Optimising an antibody Fv against a CheY-like receiver domain

The target is a CheY-like receiver domain-containing protein from Belliella; the sequence used may be one domain of it. Receiver domains of this family typically act as phosphorylation-controlled switches in bacterial signalling. The binder is an antibody Fv, a heavy and a light variable domain. Both the structures and the effects described here are computed by a model: they are likely, but no experiment has verified them.

Target: MNFEILIIDDDTSVLYYHEMMVIESGLSLHPKCFNNPTIALEYLNSNQDKSTEFLIFLDLNMPKMSGWEFLERLRKLDLDIFYKVVIVTSSLSQNDKIKSQNYSEIEGFWEKPLTVENCLSFLEKL

Starting design: VH: EVQLQESGAELMKPGASVKISCKATGYDFTFNLIEWIKQRPGHSLEWIGEILLRRGLTYYNEKVKGKVTFTADASSNTAYMQLSSLTSEDSAVYYCARRVSGEFYWGQGTTLTVSS VL: DIELTQSPATLSVTPGDSVSLSCRASQSIFGYLHWYQQKSHESPRLLIKYASILDSGIPSRFSGSGSGTDFTLSINSVETEDFGVYFCQQDFSAPLTFGGGTKLDIK

Backbone model:
């Protein structure tokens, strides 16, 4: 089973910071960063590899497509992939936390920034 | 301001092994992903692979499996590349580089000459 | 593996000319392309990261553009210190790969 890390956030500075945390932790040496969630969907659609599990660090508050809309579009595509999602957001919204519980694919709900310690917690579960 | 210092030039005989070092020094030690790249005269750059210095995690280009071994000494911030069973095709400049995100910041290179 | 094809292989110009160097990827690499300059007997130096972002300390006469499969490095008013070889590199997918280079020569 191969693992691939995606980081989706419209803020380029946050993307680079989160990329650094993923690499430093050893979770992945080659995470894929997307500042456009539509392009991330295109990537997933074009890379339906049954031997790969995707771990997606997903921002909620993106201007043209929210993280929730991203998740709904990903579900509707019904891709032949294995994936898990971790929400990484600046929002402390209780409504978002409650809403996240309706998504079985969400493995975590964390406040920005993503840290090395957060990434290490997933490395331990492998 | 991370700086990379590679070991000096090597003259080796066919069949031998050599170990090239790459020491990272400077202010920023939060991230030490070291890349290795080969450049033969008149050829393009060839990515050999990488090591995450602090954790010793490695990734090799499939084309160099069995030829190359990466190791690291985190206490001295030094990465090593060992080349085995040397042939004349191994004669090249070998660079180490620090990868920040996807871009490289290069050391000065180590010239390896394999001659009978 | 993702192949990067650079053209032209050699470009001969006079200082003051403006030039464009091409790098084409065998598949979409989105914006994950970097440009390096290598002068004779020196290690490569990063010029542009992520297709269009100048690295710190790089003169503004250098610029980059493109996305997907087609990328361009432009030098506005070439100076004598700009002669050398220019390489593109992708980091979208391992193995990381380099183009064959474009040699920028004095005419």
């Amino acid at each position: 089973m191969n693992f691939e890390i995606l980081i989706i956030d419209d803020d380029t500075s946050v993307l680079y910071y989160h990329e650094m945390m993923v690499i430093e932790s050893g979770l992945s040496l080659h995470p894929k960063c997307f500042n456009n969630p539509t392009i991330a969907l295109e990537y997933l659609n074009s890379n339906q590899d049954k031997s790969t599990e995707f771990l997606i660090f997903l921002d909620l508050n993106m201007p043209k497509m929210s993280g929730w809309e991203f998740l709904e579009r990903l579900r509707k595509l019904d891709l032949d992939i294995f994936y898990k999602v971790v929400i990484v957001t600046s929002s402390l919204s209780q409504n978002d936390k409650i809403k996240s519980q309706n998504y079985s694919e969400i493995e975590g709900f964390w406040e920005k920034p993503l840290t090395v310690e957060n990434c290490l917690s997933f490395l331990e579960k492998l | 301001e991370v700086q990379l210092q590679e070991s000096g030039a090597e003259l080796m005989k066919p069949g031998a092994s050599v170990k090239i070092s790459c020491k990272a020094t400077g202010y920023d030690f939060t991230f030490n992903l070291i890349e290795w790249i080969k450049q033969r005269p008149g050829h393009s750059l060839e990515w050999i692979g990488e090591i995450l210095l602090r954790r010793g995690l490695t990734y090799y280009n499939e084309k160099v499996k069995g030829k190359v071994t990466f190791t690291a000494d985190a206490s001295s911030n030094t990465a090593y590349m060992q080349l085995s069973s040397l042939t004349s095709e191994d004669s090249a400049v070998y660079y180490c580089a620090r990868r920040v995100s996807g871009e490289f910041y290069w050391g000065q290179g180590t010239t390896l000459t394999v001659s009978s | 593996d993702i192949e990067l094809t650079q053209s032209p292989a050699t470009l001969s110009v006079t200082p003051g000319d403006s030039v464009s160097l091409s790098c084409r990827a065998s598949q979409s690499i989105f914006g994950y392309l970097h440009w390096y300059q290598q002068k004779s007997h020196e290690s490569p130096r990063l010029l542009i990261k992520y297709a269009s972002i100048l690295d710190s300390g790089i003169p503004s006469r250098f610029s980059g553009s493109g996305s997907g499969t087609d990328f361009t490095l432009s030098i506005n008013s070439v100076e004598t210190e700009d002669f050398g070889v220019y390489f593109c590199q992708q980091d979208f997918s391992a193995p990381l790969t380099f183009g064959g280079g474009t040699k920028l020569d004095i005419k």

Residues are numbered sequentially along each chain as shown, not by an antibody scheme.

In the starting design, the heavy chain covers the target's Glu19 to His30 stretch. Heavy Phe31 sits against target Ile23, while heavy Leu33 and Leu52 rest on target Leu29. Heavy Glu50 hydrogen-bonds to target His30, heavy Arg54 forms a salt bridge with target Glu24, and heavy Arg99 hydrogen-bonds to the backbone of target Leu29. Heavy Ser101 hydrogen-bonds to target Glu19. The light chain sits beside it: Phe30 lies on target Ile39, Tyr32 meets target Cys33, Tyr50 meets target Tyr16, Phe92 contacts target Lys32 and Tyr43, and Ala94 and Leu96 both touch target His30.

1. The first mutant carries glutamate in place of light Gly31 and phenylalanine in place of light Leu96. It is predicted to bind about as well as the parent, which is kept. Glu31 only grazes target Ile39, where its charge probably gains little. Phe96 stays against target His30, as Leu96 did, so one nonpolar side chain replaces another.

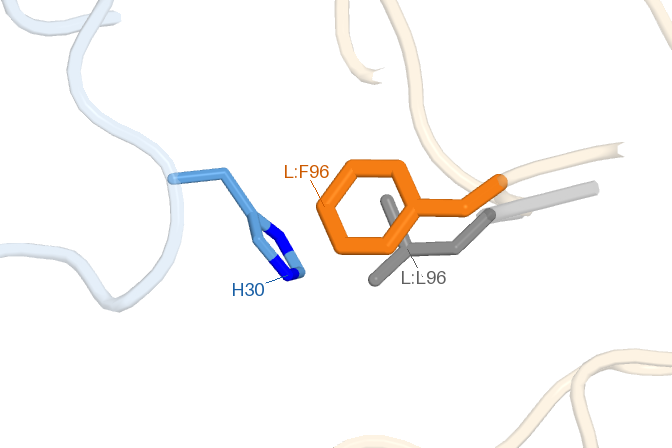
Phenylalanine in place of light Leu96, with the old side chain in gray, the new one in orange and target His30 in blue. Dashes in these pictures mark polar contacts in a single prediction; the text goes by what most predictions agree on, which may be fewer bonds.

2. The next mutation is valine in place of light Ile29. By the model, the mutant is neither more nor less likely to bind, and the parent stands. Neither side chain makes a steady contact with the target, so a small change between two nonpolar residues plausibly matters little here.

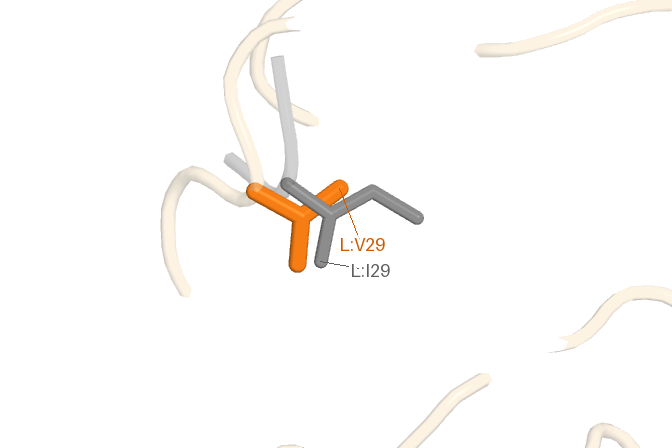
Valine in place of light Ile29, with no target residue close enough to be drawn.

3. This mutant has aspartate in place of heavy Arg99. The mutation is predicted to diminish binding greatly, and the parent is retained. Arg99 uses its side chain to hydrogen-bond to the backbone of target Leu29. The model finds no reliable placement for the mutant, so its contacts cannot be read. A likely reason is that aspartate is shorter and reverses the charge.

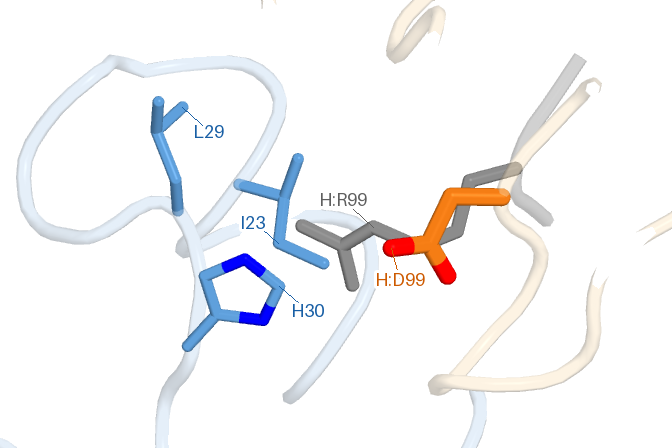
Aspartate in place of heavy Arg99, near target Ile23, Leu29 and His30.

4. Three mutations come together: tyrosine in place of heavy Arg99, leucine in place of light Phe92 and asparagine in place of light Ser93. The mutant matches the parent in silico and does not replace it. Tyr99 gives up the bond to target Leu29 but hydrogen-bonds to target Glu19 and rests on target Ile23, which may compensate. Leu92 keeps the contacts of Phe92 with target Lys32 and Tyr43, and position 93 merely skims target Lys32 either way.

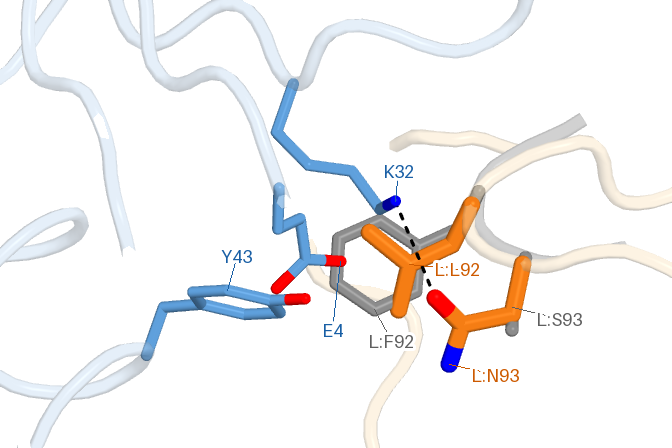
Leucine in place of light Phe92 and asparagine in place of light Ser93, near target Glu4, Lys32 and Tyr43.

5. Here phenylalanine stands in place of heavy Leu33, methionine in place of heavy Leu52 and histidine in place of light Tyr50. The mutant is a far poorer predicted binder, and the parent remains. The two leucines both sit on target Leu29, and light Tyr50 on target Tyr16. The model cannot place the mutant dependably. The larger phenylalanine may crowd the leucine site, but the three mutations are not separated.

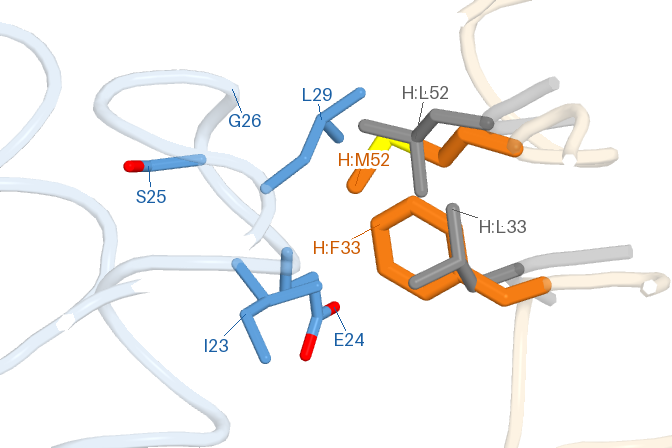
Methionine in place of heavy Leu52 and phenylalanine in place of heavy Leu33, near target Ile23, Glu24, Ser25, Gly26 and Leu29.

6. A single mutation follows: valine in place of light Ala94. It is predicted to boost binding, and the mutant becomes the new parent. Both residues lie against target His30; valine probably covers it with more nonpolar surface. Light Tyr32 loses its packing against target Cys33 but keeps its hydrogen bond to that residue's backbone.

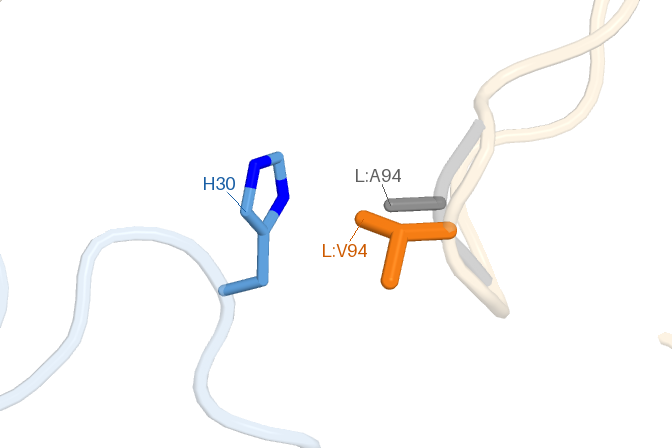
Valine in place of light Ala94, near target His30.

7. This mutant combines aspartate in place of heavy Ser101, tryptophan in place of light Tyr32 and tryptophan in place of light Phe92. It underperforms the parent in silico, and the parent is kept. Asp101 loses the hydrogen bond to target Glu19 and meets target Met20 instead; a second acid near Glu19 may be unfavourable. Trp32 contacts target Cys33 without the former hydrogen bond, whereas Trp92 retains the contacts of Phe92. Elsewhere, heavy Arg99 loses its bond to target Leu29. The cause cannot be assigned to one mutation.

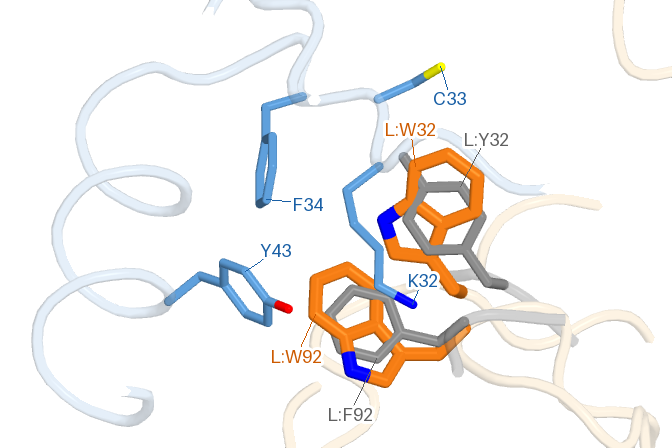
Tryptophan in place of light Phe92 and of light Tyr32, near target Lys32, Cys33, Phe34 and Tyr43.

8. Next comes phenylalanine in place of heavy Ser101. The model makes this mutant much less likely to bind, so the parent is unchanged. Phe101 actually gains contact with target Tyr16, Glu19 and Met20, while the hydrogen bond to target Glu19 disappears and heavy Phe31 comes away from target Ile23. These losses may contribute, but the contacts do not fully explain so large a drop.

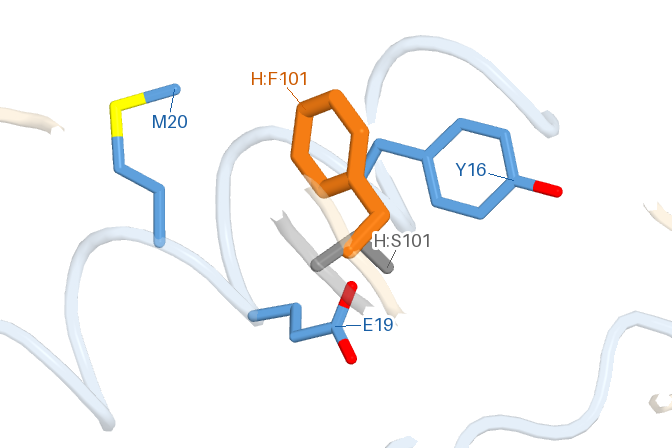
Phenylalanine in place of heavy Ser101, near target Tyr16, Glu19 and Met20.

9. Three heavy-chain mutations are joined: phenylalanine in place of Leu33, proline in place of Arg99 and glycine in place of Ser101. Predicted binding falls far below that of the parent, which stays. Again the model gives no trustworthy placement. Proline and glycine cannot supply the side-chain hydrogen bonds that Arg99 makes to target Leu29 and Ser101 to target Glu19, a probable part of the loss. The share of each mutation remains unknown.

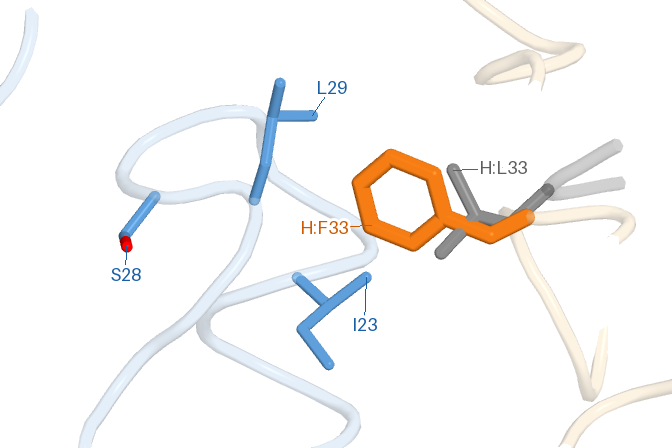
Phenylalanine in place of heavy Leu33, near target Ile23, Ser28 and Leu29.

10. This mutant has tyrosine in place of heavy Phe31, histidine in place of heavy Ser101 and phenylalanine in place of light Tyr32. It outperforms the parent in silico and takes its place. Tyr31 keeps target Met20 and Ile23 and adds Glu24. His101 preserves the hydrogen bond to target Glu19 and also rests on target Tyr16. Phe32 trades its bond to the backbone of target Cys33 for contact with target Phe34. The larger side chains at heavy 31 and 101 probably help by adding contact, though the gain belongs to the set.

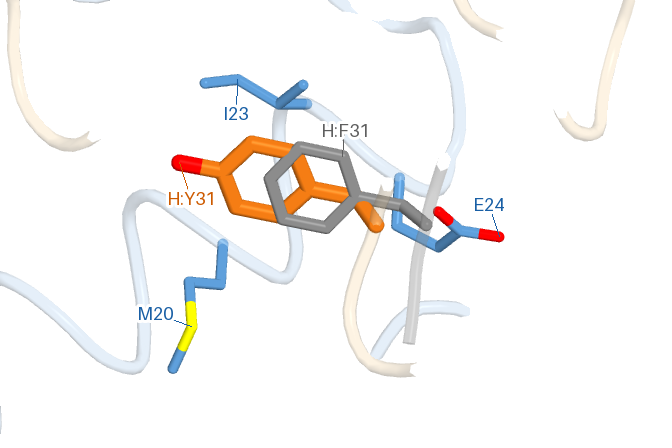
Tyrosine in place of heavy Phe31, near target Met20, Ile23 and Glu24.

11. Isoleucine in place of heavy Leu53 is paired with methionine in place of heavy His101. The pair is a better predicted binder than the parent and is carried forward. Position 53 has no steady target contact before or after. Met101 spreads over target Leu15, Tyr16, Glu19 and Cys33, and its backbone now hydrogen-bonds to target Glu19. Wider nonpolar contact at 101 is the likelier source of the gain, but the mutations were not tested apart.

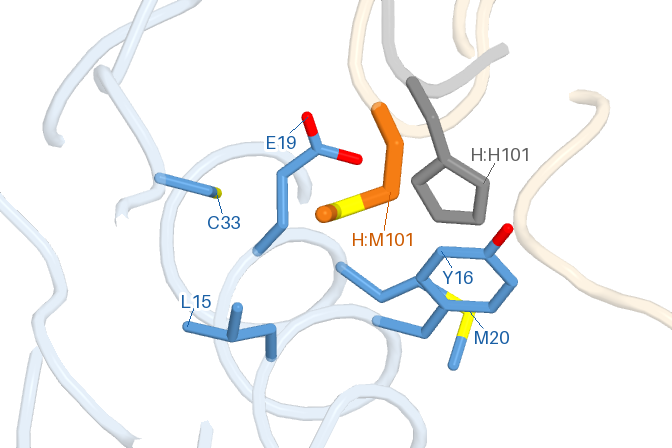
Methionine in place of heavy His101, near target Leu15, Tyr16, Glu19, Met20 and Cys33.

12. The pair here is glycine in place of heavy Arg54 and phenylalanine in place of heavy Met101. Predicted binding is practically level, and the parent holds its place. Gly54 abandons the salt bridge with target Glu24. Phe101 keeps every contact of Met101, including the backbone hydrogen bond, and adds target Thr12. Either both effects are small or they offset each other.

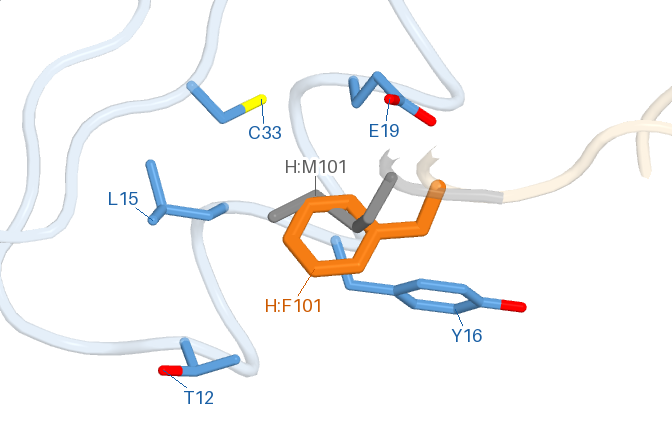
Phenylalanine in place of heavy Met101, near target Thr12, Leu15, Tyr16, Glu19 and Cys33.

13. Serine in place of heavy Arg99 now accompanies arginine in place of heavy Met101. The model predicts a severe loss of binding, and the parent is retained. Ser99 has no steady contact, so the hydrogen bonds of Arg99 to target Leu29 and His30 vanish. Arg101 still touches target Tyr16 and Glu19 but leaves Leu15 and Cys33. A short residue at 99 and a charged one at 101 probably suit these places poorly, in proportions that cannot be told.

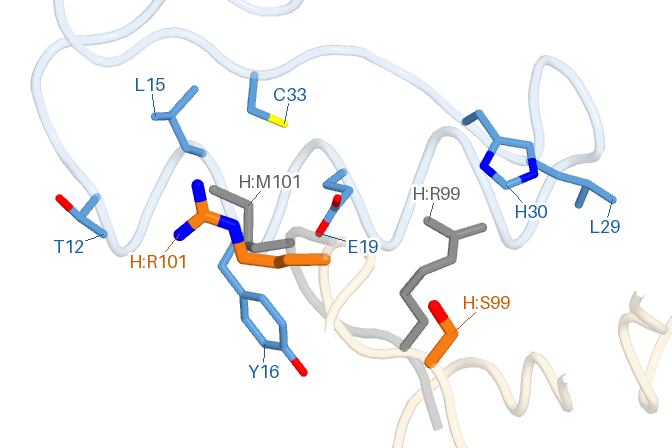
Arginine in place of heavy Met101 and serine in place of heavy Arg99, near target Thr12, Leu15, Tyr16, Glu19, Leu29, His30 and Cys33.

14. Two light-chain mutations come next: valine in place of Phe92 and phenylalanine in place of Leu96. Together they are predicted to boost binding, and the mutant becomes the parent. Val92 keeps target Tyr43 but drops Lys32, whose backbone hydrogen bond passes to light Asp91. Phe96 rests on target His30, which Leu96 no longer reached steadily in this parent. That recovered aromatic contact may help, though the credit is shared.

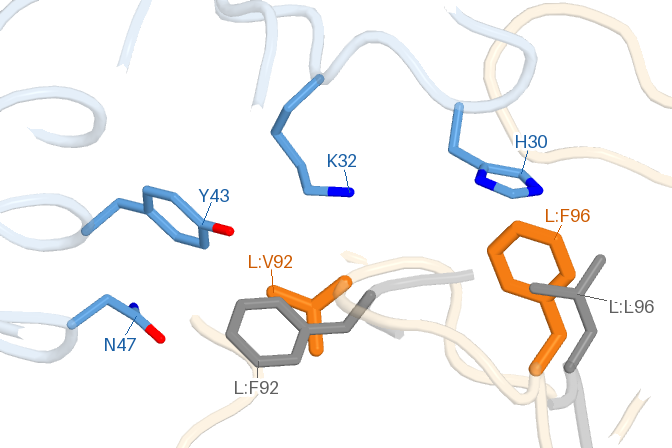
Valine in place of light Phe92 and phenylalanine in place of light Leu96, near target His30, Lys32, Tyr43 and Asn47.

15. This mutant places arginine at heavy Thr30 and glycine at light Phe30. It is a much poorer predicted binder, leaving the parent in place. Thr30 sits against target Met20, which Arg30 hardly meets. Phe30 covers target Ile39, Glu42 and Tyr43; Gly30 has no side chain to do so, and light Val92 also loses target Tyr43. Lost nonpolar contact is a plausible reason, but the two mutations are not separated.

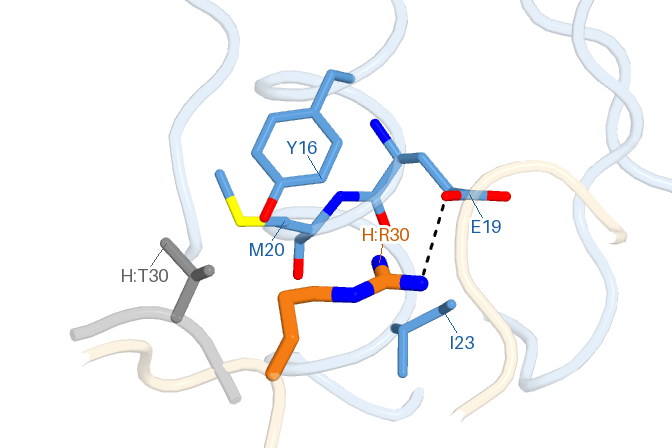
Arginine in place of heavy Thr30, with the old binder laid onto the new pose, near target Tyr16, Glu19, Met20 and Ile23.

16. Arginine in place of heavy Leu52 is combined with isoleucine in place of heavy Leu57. The mutant is far less likely to bind, by the model, and the parent is kept. Arg52 gains a salt bridge with target Glu24 but loses target Leu29, and Ile57 has only a faint hold on target Gly26 and Leu29. The new charge pair probably does not repay the lost nonpolar contact, though Ile57 may share the blame.

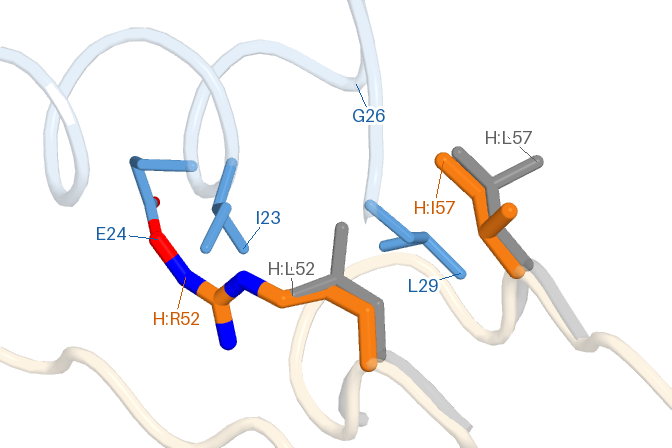
Arginine in place of heavy Leu52 and isoleucine in place of heavy Leu57, near target Ile23, Glu24, Gly26 and Leu29.

The best design is therefore the mutant of paragraph 14, predicted to bind far better than the starting design. It carries heavy Tyr31, Ile53 and Met101, and light Phe32, Val92, Val94 and Phe96.

Final design: VH: EVQLQESGAELMKPGASVKISCKATGYDFTYNLIEWIKQRPGHSLEWIGEILIRRGLTYYNEKVKGKVTFTADASSNTAYMQLSSLTSEDSAVYYCARRVMGEFYWGQGTTLTVSS VL: DIELTQSPATLSVTPGDSVSLSCRASQSIFGFLHWYQQKSHESPRLLIKYASILDSGIPSRFSGSGSGTDFTLSINSVETEDFGVYFCQQDVSVPFTFGGGTKLDIK

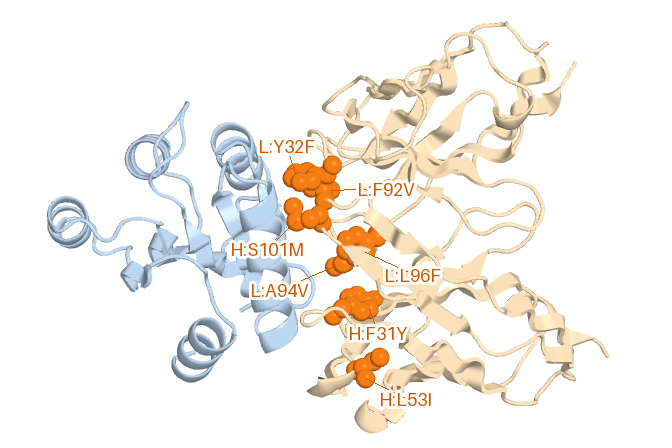
The whole final complex, with the target in pale blue, the binder in pale orange and the side chains that differ from the start as orange spheres.

What this target wants from a binder

The predictions favor a mostly nonpolar surface fixed by a few polar contacts. On the heavy chain, positions 33 and 52 sit over target Ile23 and Leu29 and seem to want leucine: every mutant altering either one is predicted to be far poorer, though always with other mutations present. Position 99 favors a long side chain that can hydrogen-bond. Arginine serves throughout, tyrosine is tolerated in one combination, and aspartate alone is strongly disfavored; serine and proline appear only in failing combinations.

Heavy position 101 favors methionine, which spans target Leu15, Tyr16, Glu19 and Cys33. Phenylalanine there depends on context, being very poor in an early parent and level in a later one beside another mutation. Aspartate, glycine and arginine all occur in poorer mutants. The salt bridge from heavy Arg54 to target Glu24 looks less decisive, since a mutant without it holds level.

On the light chain, valine at 94 against target His30 is the one gain traced to a single mutation. Phenylalanine at 96 suits the same histidine, and is level or better in its two trials. Position 92 accepts leucine or valine near target Tyr43, while phenylalanine at 30 appears worth keeping over target Ile39, Glu42 and Tyr43. The predictions advise against trading buried nonpolar contact for charge, and against judging a mutation by its number of contacts alone.